# Recognition of an aphid DUF4806 protein by a helical minibinder

The starting design was a 66-residue minibinder that laid two helices against a DUF4806 domain-containing protein from Aphidinae. All structures and effects on binding described here came from computation, not from experiment.

Target sequence: MYRLENVVSDQQKINNSSTKNNYHPVDEIIYKFPLTSLDELNIFGEKIMDNDFRQKMITFLVRLERTTVSDMTRQIMSKVFHNNLLSKFSYSGQKKKMIFSTLNSCALIFETIRTVQNHKNCIDQEILKPMKFYMASVKFREEKKQNKNNNLIS

Starting design: DDELEYLLDMLPNMLRFLARALRSGGSGDDDEEDLDEVEEALRYFLEYFADVMARRRRRRRRRRRR

Computed backbone of the complex, before any changes:
């Protein structure tokens, strides 16, 4: 159970002695990764619209730099999105799923990867193919974990 | 090649899921959704695999020209 009002209230209690009420640093969102709900995703998407927040988030996410575009794509996806959340989406919104391609967080992934010097000239398909497969494979990745747990039980 | 290893590591789980969905196919709406999900994943798997192989072939041709 989670609520935006509860998160704001807890932050106000913590910061009450030293900070102004209208400040919400990017660290607050990073501590909530991976995002598990549509409400959290919507809040994140709105905050990305602010240029200062977006640049700080890119600075954090470039730490996930990997040698290949595909590995970095997977690292960012797994950091930001819980599988339970991703399962509600497809890239283009097929089969009545929600559309991932129009999210501000989707655009952020492309921008973050292209901030890395070795990846700055990558074409969209180098990001899209691993991204689409990562999203489509959620159920199989979850099954692998369930099979491991079943073996441990028996 | 790390990309090929990743794809090959995922494939057995996808095939196992497909086999289960086919054995129970036709018994309910959940089974049809499972088949649709695995078909989509296999489509994207093949597109991604084809791209990895095409990039690998281009790298081999460039090395041979030198």
């Amino acid at each position: 159970m989670y609520r935006l009002e509860n998160v704001v209230s807890d932050q106000q209690k913590i910061n009450n002695s030293s900070t102004k009420n209208n400040y919400h640093p990017v660290d607050e969102i990073i501590y909530k990764f991976p995002l598990t709900s549509l409400d959290e995703l919507n809040i994140f998407g709105e905050k990305i619209m602010d240029n200062d927040f977006r640049q700080k988030m890119i600075t954090f996410l470039v730490r996930l730099e990997r040698t290949t575009v595909s590995d970095m794509t997977r690292q960012i996806m797994s950091k930001v999105f819980h599988n339970n959340l991703l399962s509600k989406f497809s890239y283009s919104g097929q089969k009545k799923k929600m559309i991932f391609s129009t999210l501000n967080s989707c655009a952020l992934i492309f921008e973050t990867i292209r901030t890395v010097q070795n990846h700055k000239n990558c074409i969209d398909q180098e990001i899209l193919k691993p991204m689409k497969f990562y999203m489509a494979s959620v159920k199989f990745r979850e099954e692998k974990k369930q099979n491991k747990n079943n073996n441990l039980i028996s | 090649d790390d990309e090929l290893e990743y794809l090959l590591d995922m494939l057995p789980n996808m095939l196992r899921f497909l086999a289960r969905a086919l054995r129970s196919g036709g018994s309910g709406d959940d089974d049809e959704e499972d088949l649709d999900e695995v078909e989509e994943a296999l489509r994207y798997f093949l597109e991604y695999f084809a791209d990895v192989m095409a990039r690998r072939r281009r790298r081999r041709r460039r090395r041979r020209r030198r």

Both binder helices gathered around the target's F133 and F140. Charged target side chains bordered this aromatic patch, among them R74, K129, K132, K139, R141, E143 and K144. In what follows, residues numbered up to 66 are the binder's, and those with higher numbers are the target's.

## Around the target's F133

The first mutant, L7→A, shortened a leucine on the binder's first helix that rested against the target's F133. The predicted verdict was a greatly impaired binder. Alanine only grazed the ring, which suggests that the leucine's reach was needed to cover it.

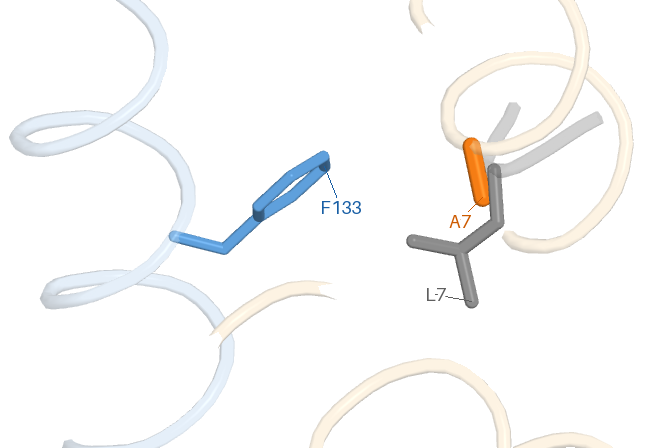
L7→A beside the target's F133, with the old side chain in gray, the new one in orange and the target in blue. The close-ups each come from a single predicted structure, whose polar contacts are dashed; the description keeps to bonds found in a majority of the models.

On the second helix, Y44→F removed the hydroxyl from a tyrosine lying against the target's K132, F133 and A136. Binding was expected to be on par with that of the starting design. Phenylalanine kept the same neighbors, so the hydroxyl probably contributed little.

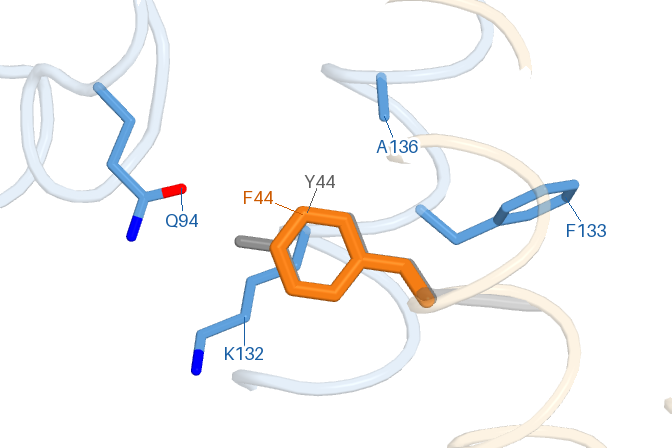
Y44→F with the target's Q94, K132, F133 and A136.

The next mutant combined Y6→F, L7→F and M10→V. All three original residues touched the target's F133, with Y6 also meeting R74 and M10 meeting R141. Computed binding was far worse than that of the starting design.

All three still reached F133, while F6 added the target's Y134 and R141, and V10 added S137 and F140. However, the binder's F45 left F133, and its Y48 lost a hydrogen bond to R74. The reshaped cluster may have disturbed the fit of the second helix, though no single replacement could be blamed.

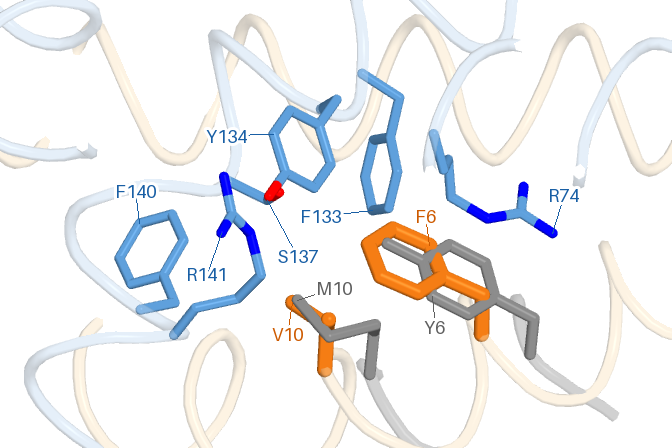
Y6→F and M10→V among the target's R74, F133, Y134, S137, F140 and R141.

E3→N, Y6→Q and D51→W also came together. E3 had hydrogen-bonded to the target's S70, Y6 had leaned on R74 and F133, and D51 had touched K129. The modelled result was an impaired binder. N3 kept the hydrogen bond and W51 spread over the target's Q125, E126 and K129, but Q6 retained only R74. Lost cover on F133 may have outweighed the additions at the edge.

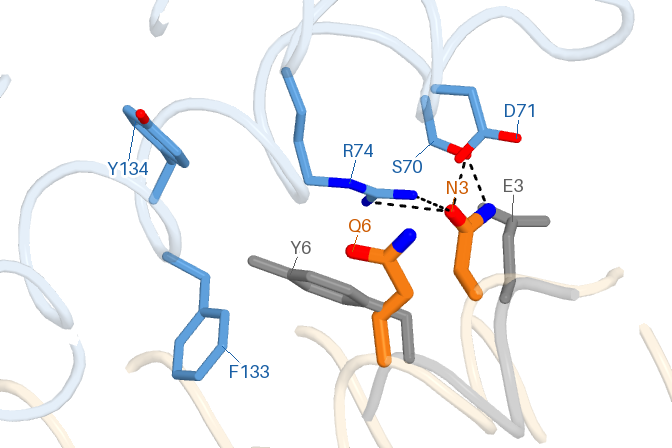
Y6→Q and E3→N with the target's S70, D71, R74, F133 and Y134.

Y48→F altered a binder tyrosine that hydrogen-bonded to the target's R74 and lay over K129, P130 and F133. This mutant was expected to bind about as well as the starting design. The hydrogen bond disappeared, while the ring kept its other partners and also met S70. The ring therefore seemed to matter more than the hydroxyl.

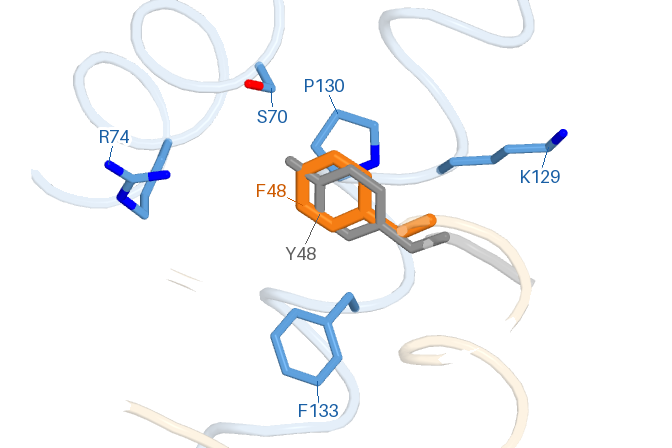
Y48→F with the target's S70, R74, K129, P130 and F133.

Y44→D put a short acid in place of the ring that contacted the target's K132, F133 and A136. Predicted binding was level with that of the starting design. Aspartate gave up A136 but formed a salt bridge with K132, as did the binder's E47. Charge pairing plausibly made up for the lost aromatic surface.

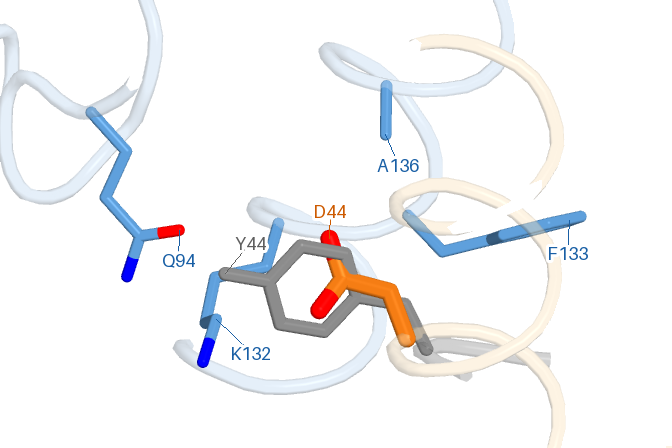
Y44→D with the target's Q94, K132, F133 and A136.

## Around the target's F140

R16→D, F17→M and R43→K were tried together. R16 had just brushed the target's E143, F17 had rested on K139 and F140, and R43 had no lasting partner on the target. The prediction was an equivalent binder, and the starting design stayed in place. M17 kept the phenylalanine's contacts and reached E143, D16 brought a like charge near that same glutamate, and K43 remained unengaged. The effects may have been small or may have cancelled.

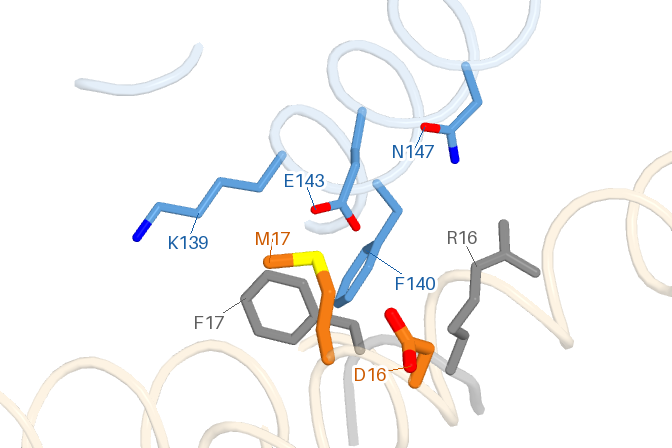
F17→M and R16→D with the target's K139, F140, E143 and N147.

Another mutant joined F17→H, R20→N and V38→A. F17 had lain against the target's K139 and F140, R20 had formed a salt bridge with E143, and V38 had touched F140. Binding was expected to be stronger than that of the starting design, and this became the best design so far, with all three replacements carried forward.

H17 stayed against F140 and hydrogen-bonded to E143, while N20 lost steady contact and A38 only skimmed F140. Farther away, the binder's E3 gained hydrogen bonds to the target's T68 and the backbone of D71. Histidine, a ring with polar nitrogens, may suit a spot between an aromatic and an acid, but its share of the gain was not isolated.

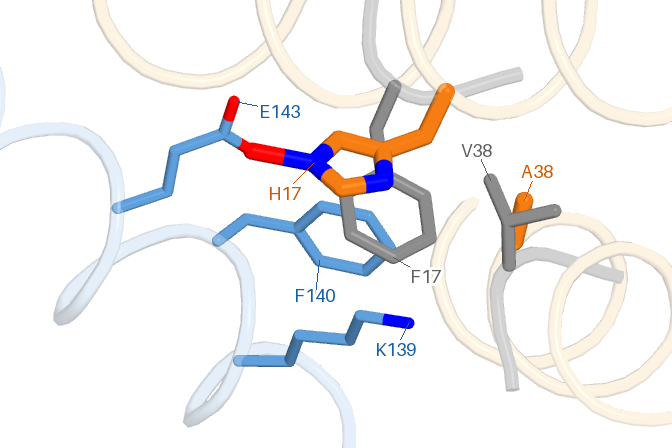
F17→H and V38→A with the target's K139, F140 and E143.

A38→F then enlarged the alanine at the fringe of the target's F140. Modelled binding was worse than that of the best design so far. The new ring did engage F140, but the binder's E3 lost its hold on T68 and D71. Bulk here may have shifted how the whole binder sat.

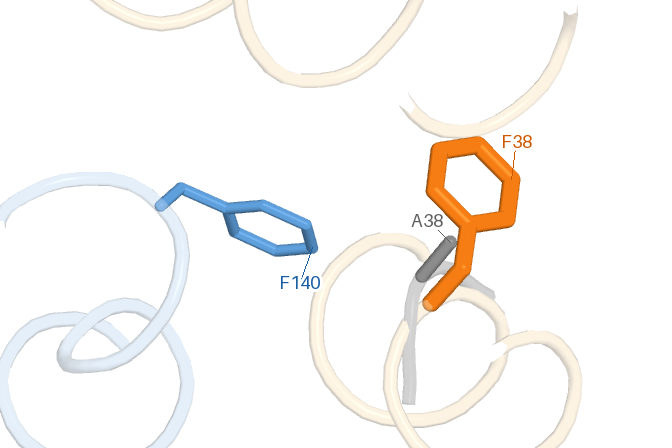
A38→F beside the target's F140.

M10→E placed a charge where the binder's methionine now spanned the target's F133, F140 and R141. The computed verdict was an impaired binder. Glutamate touched only F133 and formed no salt bridge with R141. A carboxylate is costly to strip of water, and probably found little compensation between aromatic rings.

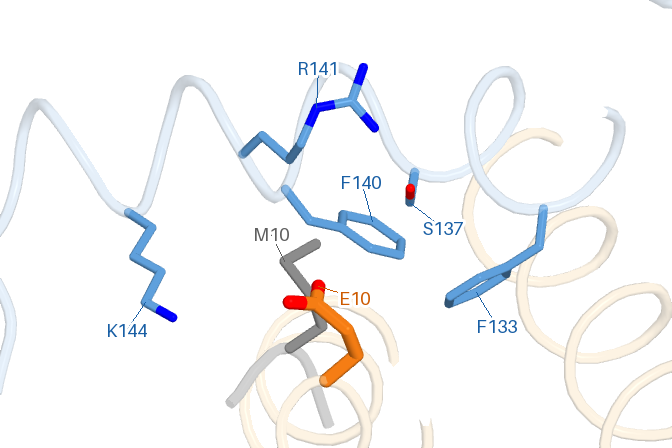
M10→E with the target's F133, S137, F140, R141 and K144.

M10→W exchanged the same methionine, nestled among F133, F140 and R141, for a large aromatic. Binding was expected to be weaker than that of the best design so far. Tryptophan kept these target partners and added S137, yet the binder's E3 let go of T68 and D71, as it had with glutamate at position 10. The site seemed to call for methionine's slim, flexible shape as well as its nonpolar character.

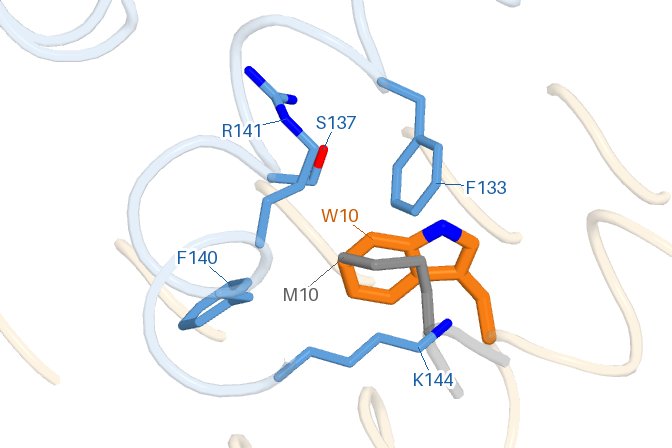
M10→W with the target's F133, S137, F140, R141 and K144.

## The lysine rim

E37→D shortened a binder acid that formed a salt bridge with the target's K139. Predicted binding was better than that of the best design so far, and the replacement was kept. Aspartate lay against K139 and paired with both it and the target's K95. Since the charge was unchanged, the gain probably came from placing the carboxylate where both lysines could reach it.

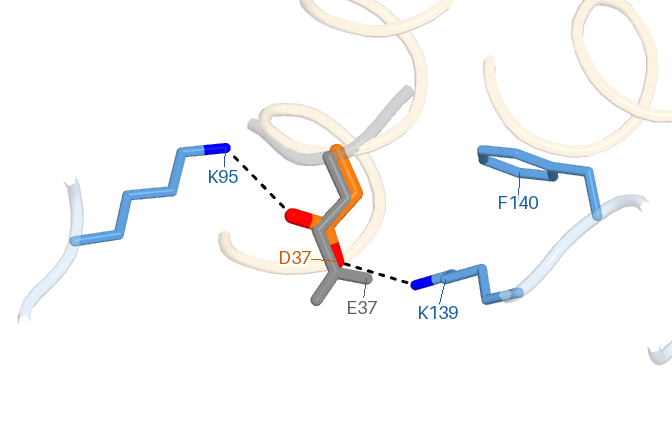
E37→D with the target's K95, K139 and F140.

M10→H, D37→E and E40→I were then made on that design. M10 had contacted the target's F133, F140 and R141, D37 had bridged K95 and K139, and E40 had paired with K95 while touching A136. The prediction was a severely impaired binder.

H10 lost F140, E37 paired with K97 and K139, and I40 touched K95 without offering a countercharge. Reversing the preceding gain probably contributed, as may the thinner cover on F140 and the loss of an acid, but these costs could not be separated.

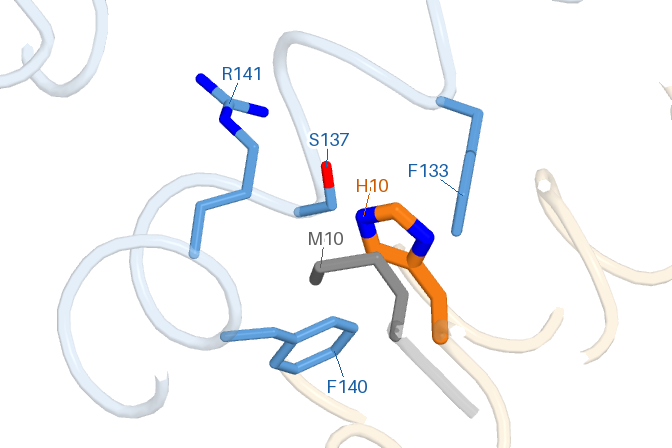
M10→H with the target's F133, S137, F140 and R141.

The next mutant carried N13→Q, D34→T and E47→F. N13 had lain against the target's F140 and hydrogen-bonded to its backbone, D34 had formed a salt bridge with K139, and E47 had touched K129. Binding was expected to be far weaker than that of the best design so far.

Q13 moved to the target's K144, T34 found no steady partner, and F47 scarcely reached K129. Losing the backbone hydrogen bond and the salt bridge together was a likely cause, although neither loss was tested alone.

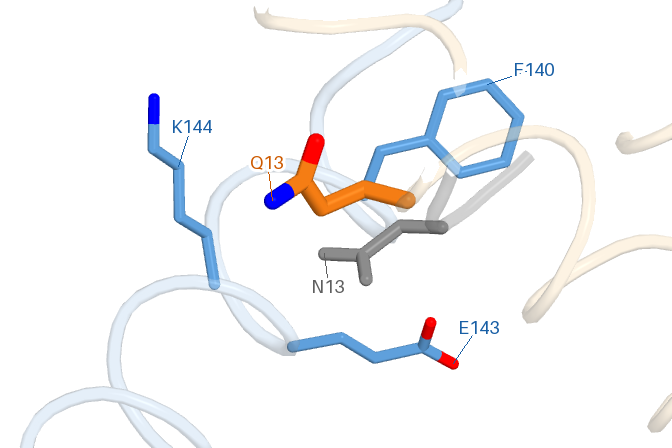
N13→Q with the target's F140, E143 and K144.

## The contact face of the first helix

Y6→F, now on its own, changed the tyrosine beside the target's R74 and F133. Computed binding was on par with that of the best design so far, so tyrosine stayed. Phenylalanine kept those partners and added Y134 and R141 without evident benefit. This pointed to L7→F, M10→V or their combination as the cause of the earlier large loss, although the surrounding design had since changed.

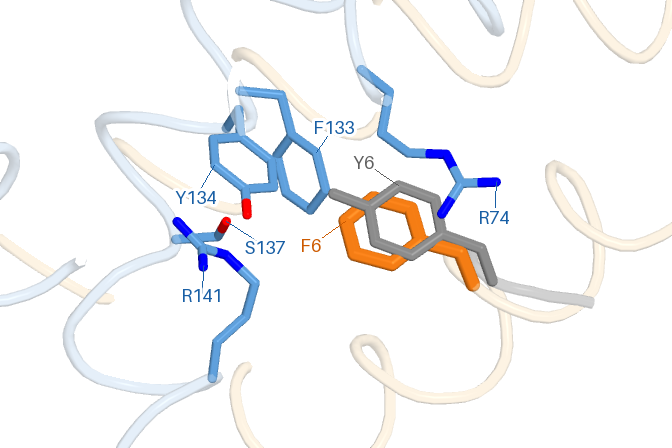
Y6→F with the target's R74, F133, Y134, S137 and R141.

M14→I introduced a branched side chain where methionine touched the target's F133 and F140. The predicted verdict was an equivalent binder, and methionine was retained. Isoleucine reached both rings, suggesting that either nonpolar shape could fill this space.

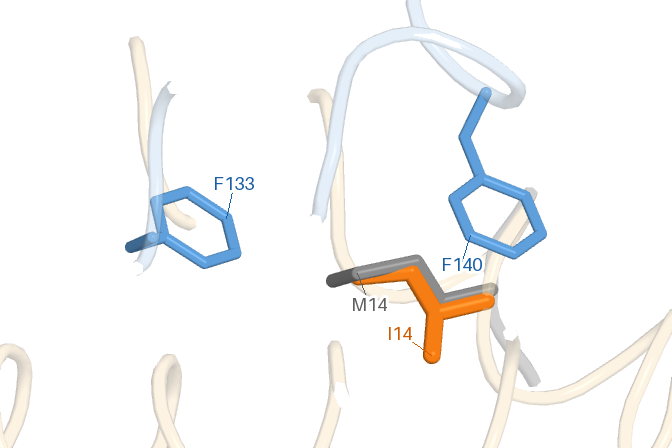
M14→I with the target's F133 and F140.

## The interface as a whole

The best design overall carried F17→H, R20→N, E37→D and V38→A. It was predicted to bind far better than the starting design, and its interface was modelled with confidence.

Final design: DDELEYLLDMLPNMLRHLANALRSGGSGDDDEEDLDDAEEALRYFLEYFADVMARRRRRRRRRRRR

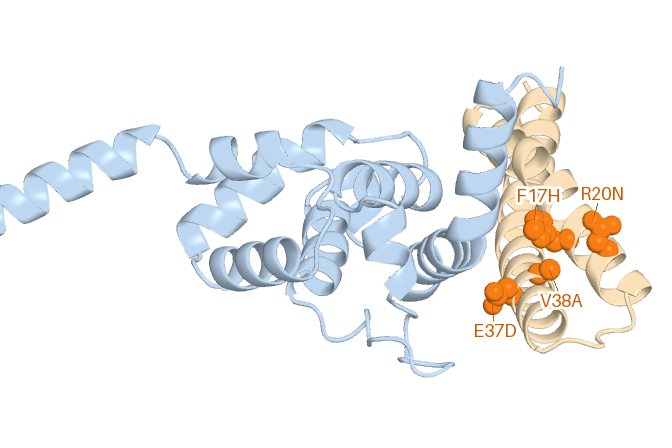
The final complex, with the target in pale blue, the binder in pale orange and the side chains that differ from the start as orange spheres.

The predictions favored close nonpolar cover over the target's F133 and F140, supplied by binder positions 6, 7, 10, 14, 41, 45 and 48. Leucine at 7 and methionine at 10 fared best, whereas 14 accepted methionine or isoleucine, and 6 and 48 accepted tyrosine or phenylalanine. A41 and F45 were never varied. Position 44, beside the target's K132, tolerated either a ring or an acid.

Around that center, the predictions favored well-placed polar groups: acids at binder positions 34, 37 and 40 facing the target's K95 and K139, asparagine at 13 by the backbone of F140, and histidine at 17 accompanied by asparagine at 20 and alanine at 38. Among these polar choices, only aspartate over glutamate at 37 was shown in isolation. The changes to avoid were shortening position 7, putting an acid or a bulky ring at 10, crowding 38 with an aromatic and, on the evidence of combined replacements, removing the acids that face the lysine rim.